Mutational analysis of a nanobody designed against a DUF2087 protein

The starting design is a 126-residue nanobody that sits against a DUF2087 domain-containing protein from Syntrophomonas, using its three CDR loops and part of its framework. All structures and binding effects reported here are computed, and none are measured.

Target sequence: MENKKIISRENFIKRLLNIFLRSGLSEFPSDYTNLHVLLKSAILTLDKTAIFSEKEINRNLDYWISNISNLTPMKDIDHVTLRRMLVDAGYLTRNRDGSCYQVSLSGDGQPVFDDAIEQVDVIAVIKSEREEIARRKREYMEKLNSP

Starting design: QVQLQESGGGLVQAGGSLRLSCAASGNVSGIAFMGWYRQAPGKERELVASILGRYGGHYADSVKGRFTISRDNAKNTVYLQMNSLKPEDTAVYYCAARGSGYTFDGYGTGGGYYYWGQGTQVTVSS

Modelled complex:
């Protein structure tokens, strides 16, 4: 029987939304679990069977950052900083000269994620919640301005 | 190359405290992850606590609230403060660091290349 705490799909999405929608993002979260939720969210879009060149991994991470930036402010985290943190935290492996990268399937010091998280579309989840927030704000403002 | 040297192990009574130290030397500039593992006789090695640069510590459930990991970046030294020790904490404790160099030929586990210390014995008597 395993005693490890597992991050559920629901908890992952809740933390993801708090990171990207309610707090804004100017640096990596200092909270251990939130840091790893952010890092996991970045890796979910990568082909786990691929071997990436440095140029290819940079392009994929920059694309992810660009999509997030269209939805919420991201300050001072670029694809180089994200790539380095992903390697340091064990979500990416690389060869010694940095010419090749691969997604790591597991790593020490990481939380355990429920397998259901692999199916989460991070951008779609953030976009849907942003639209719901905007809808609720419009409804509230219409009520205030109604005679 | 990174070399890790543990110190601070020993014999202590249950409820007591010990502080382990792990000094890293060599090419340490690329090391962000450092951790403490332990292995009791007949058991697999387990991660006890780890630290990722300046981003807080991770702890095994069995040691939360009793153990604290910390890092002095200027000295490239990681500490494990062990309080309220129990006989089940008896093990050889190993310091580990994860480097940025790694072969990508299919390992996948842990990411990066691991460096290990020689281990230090902690024995907690009842």
């Amino acid at each position: 029987m395993e005693n490890k705490k597992i991050i559920s799909r629901e908890n992952f999405i809740k933390r993801l939304l708090n990171i990207f929608l309610r707090s804004g993002l100017s640096e990596f979260p200092s909270d251990y679990t939130n840091l790893h939720v952010l890092l996991k969210s970045a890796i979910l879009t990568l082909d786990k069977t691929a071997i990436f060149s440095e140029k290819e991994i940079n392009r994929n991470l920059d694309y992810w950052i660009s999509n997030i930036s269209n939805l919420t402010p991201m300050k001072d985290i670029d694809h180089v900083t994200l790539r380095r943190m992903l390697v340091d935290a064990g979500y990416l492996t690389r060869n010694r000269d940095g010419s090749c990268y691969q997604v790591s399937l597991s790593g020490d010091g990481q939380p355990v994620f429920d397998d259901a998280i692999e199916q989460v579309d991070v951008i779609a989840v953030i976009k849907s919640e942003r639209e719901e927030i905007a809808r609720r704000k419009r409804e509230y403002m219409e009520k205030l301005n109604s005679p | 190359q990174v070399q890790l040297q543990e110190s601070g192990g020993g014999l202590v009574q249950a409820g007591g405290s010990l502080r382990l130290s792990c000094a890293a030397s060599g090419n340490v500039s690329g090391i962000a992850f450092m951790g403490w593992y332990r292995q009791a006789p007949g058991k697999e090695r387990e991660l006890v606590a780890s630290i990722l640069g300046r981003y807080g510590g991770h702890y095994a459930d069995s040691v939360k609230g009793r153990f604290t990991i910390s890092r002095d970046n200027a000295k490239n030294t990681v500490y494990l403060q062990m309080n309220s020790l129990k006989p089940e904490d008896t093990a050889v404790y190993y310091c580990a660091a994860r480097g940025s160099g790694y072969t990508f030929d299919g390992y996948g586990t842990g990411g990066g290349y691991y460096y290990w210390g020689q281990g230090t014995q902690v024995t907690v008597s009842s």

Numbering is sequential along each chain. In CDR2, Leu52 rests on target Asp88 and Ala89, Arg54 pairs with target Glu27, and Tyr55 lies against target Phe28, Leu35 and Met85. Binder Phe33, Tyr37 and Leu47 surround target Asp108. Each variant is built on and compared with the reference, the best design up to that point.

Given G53R/H58Y, the variant is expected to surpass the starting design in binding. Position 53, previously without a steady contact, forms a salt bridge with target Asp88. Tyr58 loses the histidine's hydrogen bond to target Tyr32 but still packs there and on Gly109, and also reaches Asn3. Either mutation could be responsible, and both enter the reference.

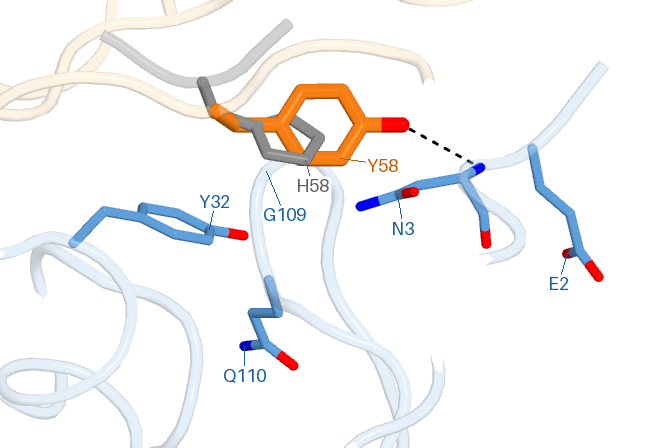
H58Y near target Asn3, Tyr32 and Gly109, with the old side chain gray, the new one orange and target residues blue. Each close-up shows one of several predicted models, with close polar atoms joined by dashes; the text goes by what most predictions agree on, which may be fewer bonds.

Introducing Y55G/Y58Q sharply lowers predicted affinity. The rings that covered target Phe28, Leu35, Met85 and Tyr32 are gone, and the binder cannot be placed reliably. Lost nonpolar packing is a plausible cause.

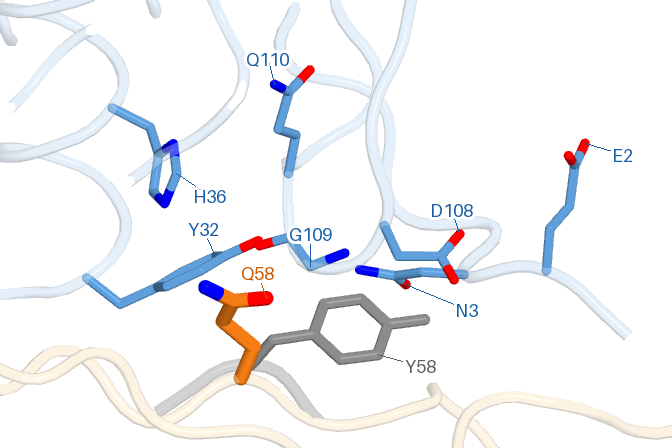
Y58Q laid onto the reference pose, near target Asn3, Tyr32 and Gly109.

Modelling F104P suggests essentially unchanged binding. In CDR3, Phe104 packed on target Cys100, whereas proline only grazes target Arg96 in a shifted pose. The ring appears dispensable, and the reference stands.

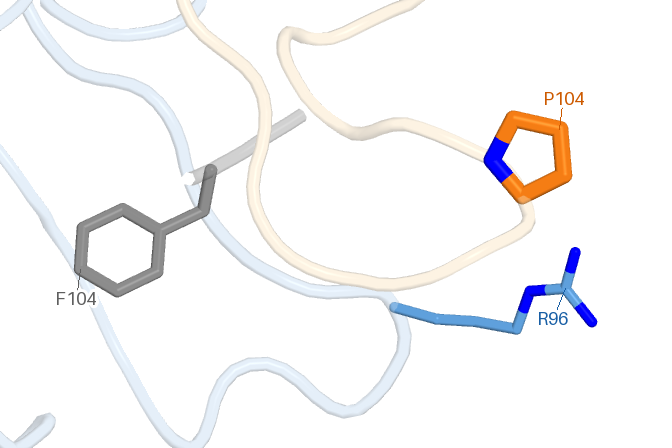
F104P near target Arg96, with the old binder laid onto the new pose.

Under G57K, predicted affinity goes up. Gly57 only brushed target Tyr32, but Lys57 makes backbone-to-backbone hydrogen bonds with target Ser30 and Tyr32, and neighbouring Gly56 bonds to the target backbone at Pro29. As the binder shifts, Leu52 gains target Met85 and Tyr55 gains Glu27, while Phe33, Tyr37 and Leu47 give up contacts with target Asp108. Replacing flexible glycine may steady the loop for backbone pairing. This variant becomes the reference.

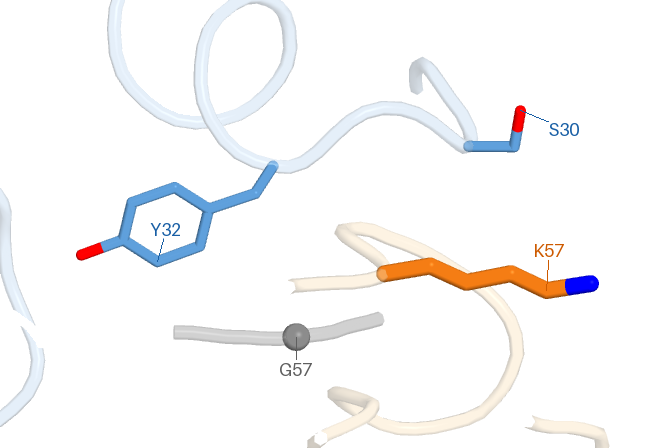
G57K beside target Ser30 and Tyr32.

The predicted effect of Y55M on target engagement is a severe reduction. Tyr55 lay across target Glu27, Phe28, Pro29 and Met85, and with methionine no dependable pose emerges. Hydrophobicity alone seems insufficient at a site that suits a broad, flat ring.

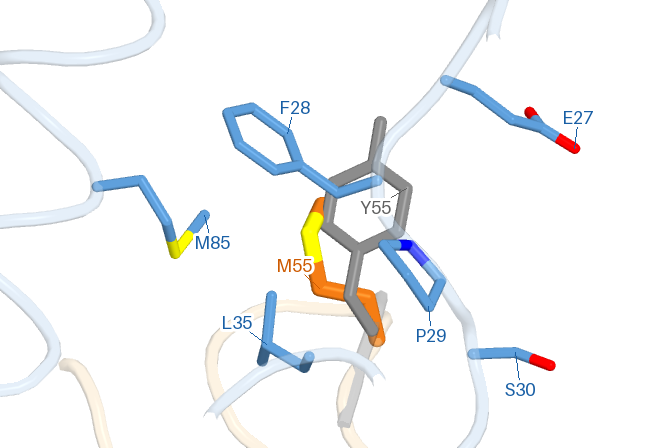
Y55M among target Glu27, Phe28, Pro29 and Met85.

Carrying Y55K/G56N, the binder is predicted to attach much less firmly. Lys55 only skims the tyrosine's former site. Asn56 bonds to the backbone of target Ser30 and packs on Tyr32 and Leu35, but the backbone pairing of positions 56 and 57 is lost. Renewed contacts with target Asp108 in the shifted pose apparently do not compensate.

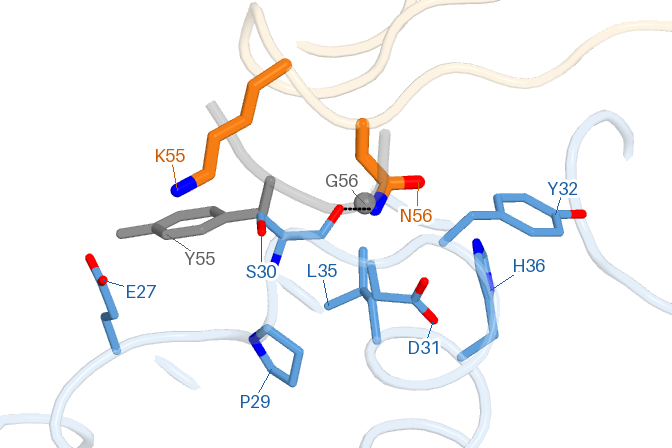
Y55K/G56N near target Glu27, Ser30, Tyr32 and Leu35.

Given Y102R, the variant is expected to roughly equal the reference. Packing on target Thr93 gives way to glancing contact with Thr93 and Arg94, suggesting that this CDR3 ring contributes little. The mutation is not kept.

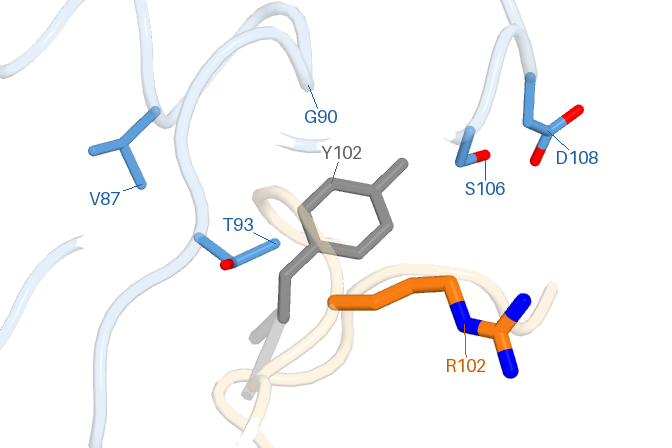
Y102R near target Val87, Thr93 and Asp108.

Introducing F104W/D105Y leaves predicted affinity about level. In the current pose, Phe104 packs on a target patch including Ile51, Arg94 and Cys100, and Asp105 grazes target Asn95. Neither replacement holds a steady contact, so even this broad patch seems expendable. The reference is unchanged.

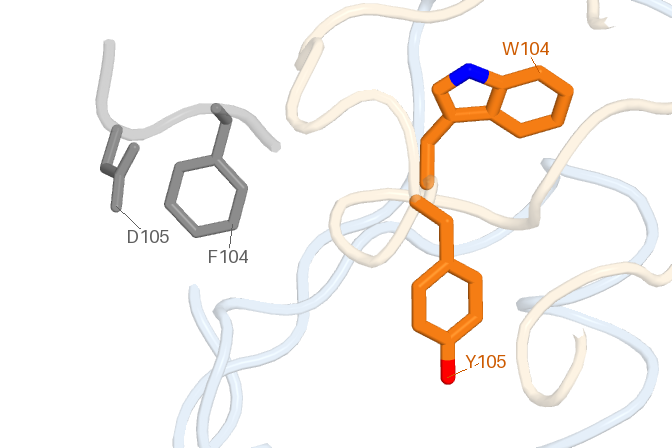
F104W/D105Y, with the old binder laid onto the new pose and no target residue close enough to draw.

Modelling K57G/Y114D suggests far poorer binding. The backbone bonds from positions 56 and 57 to target Pro29, Ser30 and Tyr32 are lost, and the framework returns to target Asp108. Asp114 also loses the tyrosine's light touch on Asp108 and may be repelled by it, although the two effects cannot be separated.

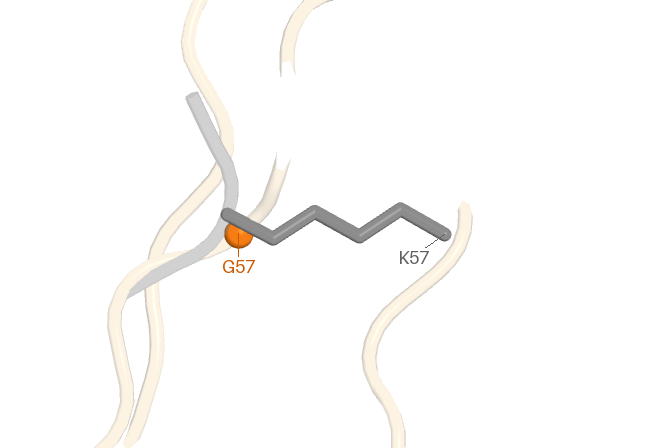
K57G, with the old binder laid onto the new pose and no target residue close enough to draw.

Under L52E/R53I, computed affinity falls steeply, and the pose becomes uncertain. Leu52 packed on target Met85, Asp88 and Ala89, while Arg53 paired with Asp88. Placing an acid beside that aspartate while removing its positive partner is probably unfavourable on both counts.

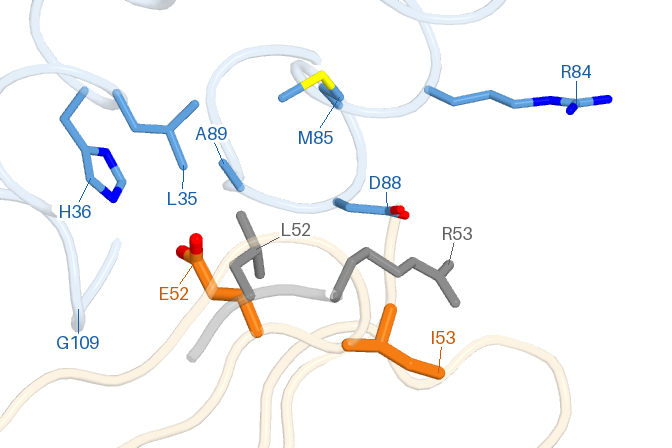
L52E/R53I near target Met85, Asp88 and Ala89.

The predicted effect of Y107P on target engagement is negligible. Tyr107 had no steady contact and proline merely brushes target Gln102, as befits a peripheral position. The mutation is set aside.

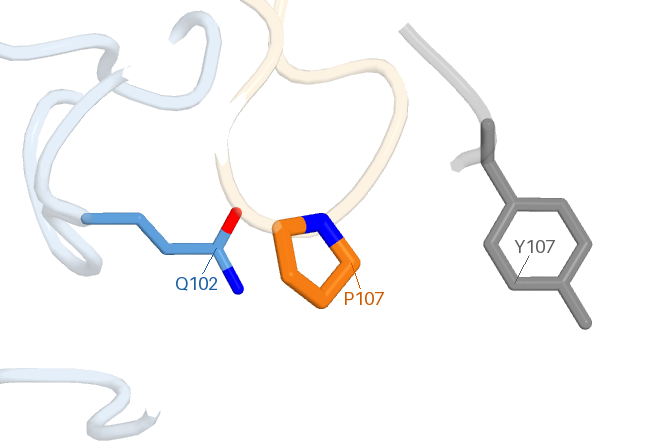
Y107P near target Gln102, with the old binder laid onto the new pose.

Carrying K57G/Y58H, the binder is expected to attach less firmly. Both positions revert to their starting residues. His58 regains its hydrogen bond to target Tyr32, and Phe33 and Tyr37 return to target Asp108, but the CDR2 backbone pairing disappears. The predictions again favour the paired arrangement.

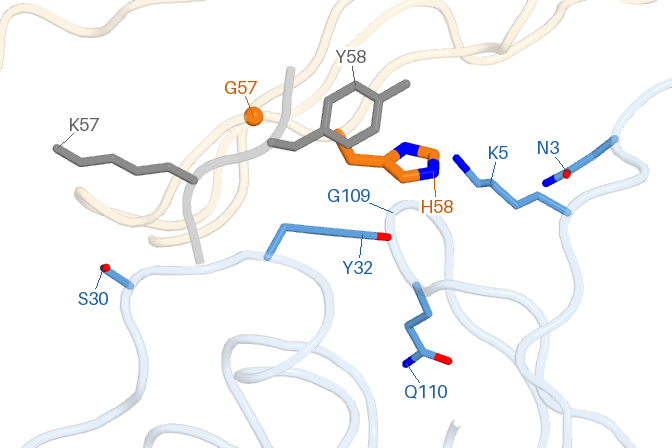
K57G/Y58H near target Ser30, Tyr32 and Gly109.

Given S100G/Y102N, the variant is expected to bind about as well as the reference. Gly100 gives up the serine's packing on target Val87 and hydrogen bond to Asp88, and Asn102 only skims the target around Thr93. Neither original side chain seems essential, and the reference stands.

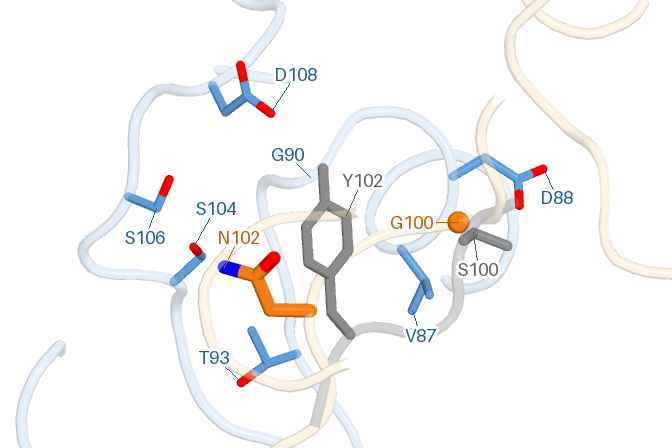
S100G/Y102N near target Val87, Asp88 and Thr93.

Introducing K57T/Y114F greatly lowers predicted affinity. Thr57 keeps the backbone bonds to target Ser30 and Tyr32 and adds another hydrogen bond to Ser30, while Phe114 packs on target Asp108. The pose shifts and Tyr55 loses target Glu27, but the contacts do not explain so large a drop. Backbone pairing alone is evidently no guarantee.

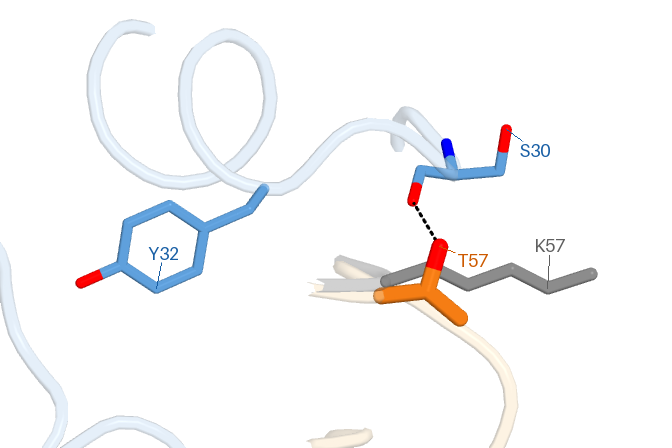
K57T beside target Ser30 and Tyr32.

Modelling L52F/F104T suggests poorer binding. Phe52 retains the leucine's contacts and adds target Leu35, Thr104 covers only target Arg94 and Asn95, and Arg54 regains its salt bridge with target Glu27. Since position 104 tolerated other replacements, excess bulk at 52 is the likelier cause, though it is not tested alone.

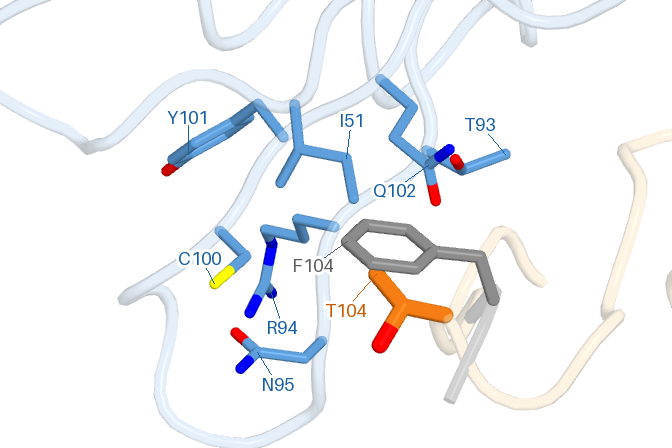
F104T near target Ile51, Arg94, Asn95 and Cys100.

Under L52H/Y55T, predicted affinity drops sharply, with no trustworthy pose. Both original residues packed on target Met85. A polar ring at 52 and a short side chain at 55 presumably cover this largely nonpolar surface poorly.

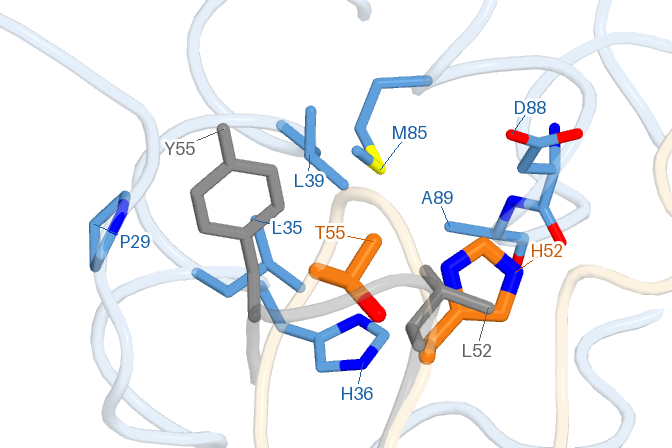
L52H/Y55T laid onto the reference pose, near target Leu35, Met85 and Ala89.

The predicted effect of R98G/Y114N on target engagement is a reduction. Arg98 lightly touched target Asp88 and Asp108, Tyr114 grazed the latter, and neither replacement keeps a steady contact. Such slight contacts explain little, but the loss of positive charge near two acids, or of support for CDR3, may matter.

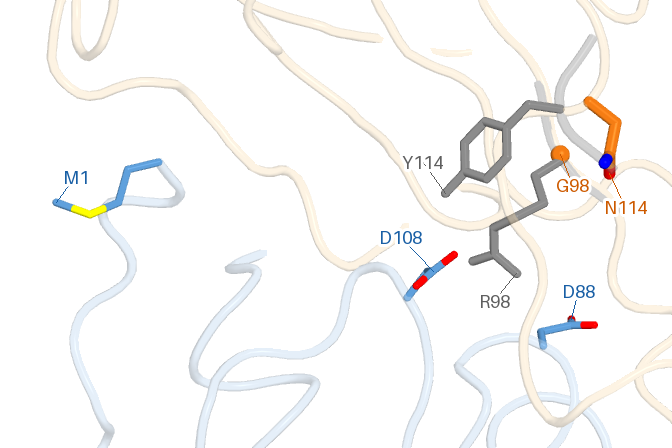
R98G/Y114N near target Met1, Asp88 and Asp108.

Carrying G101S/G108Q, the binder is predicted to attach more firmly. Neither glycine had a steady contact, nor does Ser101, but Gln108 packs on target Thr93 and hydrogen-bonds to the backbone of Arg94. In the shifted pose, binder Gly106 pairs with the backbone of target Arg96, while Ser100 loses its bond to target Asp88 and Phe104 leaves target Cys100. Gln108 is the more visible contributor, though Ser101 could help shape the loop. Both are retained.

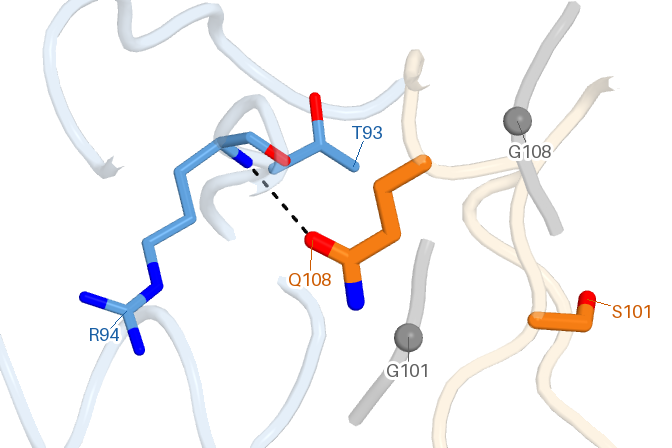
G101S/G108Q near target Thr93 and Arg94, with the old binder laid onto the new pose.

The best design overall therefore carries G53R/G57K/H58Y/G101S/G108Q. Its interface is modelled with confidence, and it is predicted to bind far better than the starting design.

Final design: QVQLQESGGGLVQAGGSLRLSCAASGNVSGIAFMGWYRQAPGKERELVASILRRYGKYYADSVKGRFTISRDNAKNTVYLQMNSLKPEDTAVYYCAARGSSYTFDGYQTGGGYYYWGQGTQVTVSS

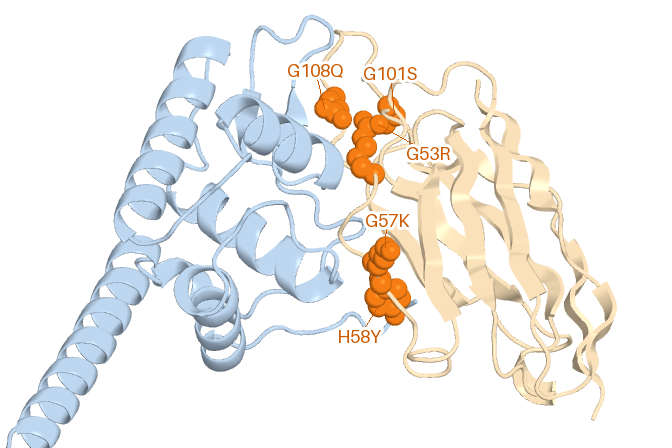
The final complex, with the target pale blue, the binder pale orange and side chains that differ from the start as orange spheres.

For this target, the predictions favour an interface centred on CDR2. Position 55 needs an aromatic ring against target Phe28 and Met85, with the strongest support coming from a single mutation. Combined mutations point to a medium aliphatic residue at 52, a positive charge at 53 facing target Asp88, and tyrosine at 58 on target Tyr32. Gly56 and Lys57 allow backbone pairing along target Pro29 to Tyr32. In CDR3, the favoured arrangement has Ser101, a polar Gln108 reaching the target strand at Thr93 and Arg94, and Arg98 and Tyr114 retained, the latter hydrogen-bonded to target Asp108. Binder positions 100, 102, 104, 105 and 107 appear tolerant, at least before the last change of pose. The predictions argue against nonaromatic residues at 55, glycine at 57 and, more tentatively, polar or bulky residues at 52 and added negative charge near target Asp88 or Asp108.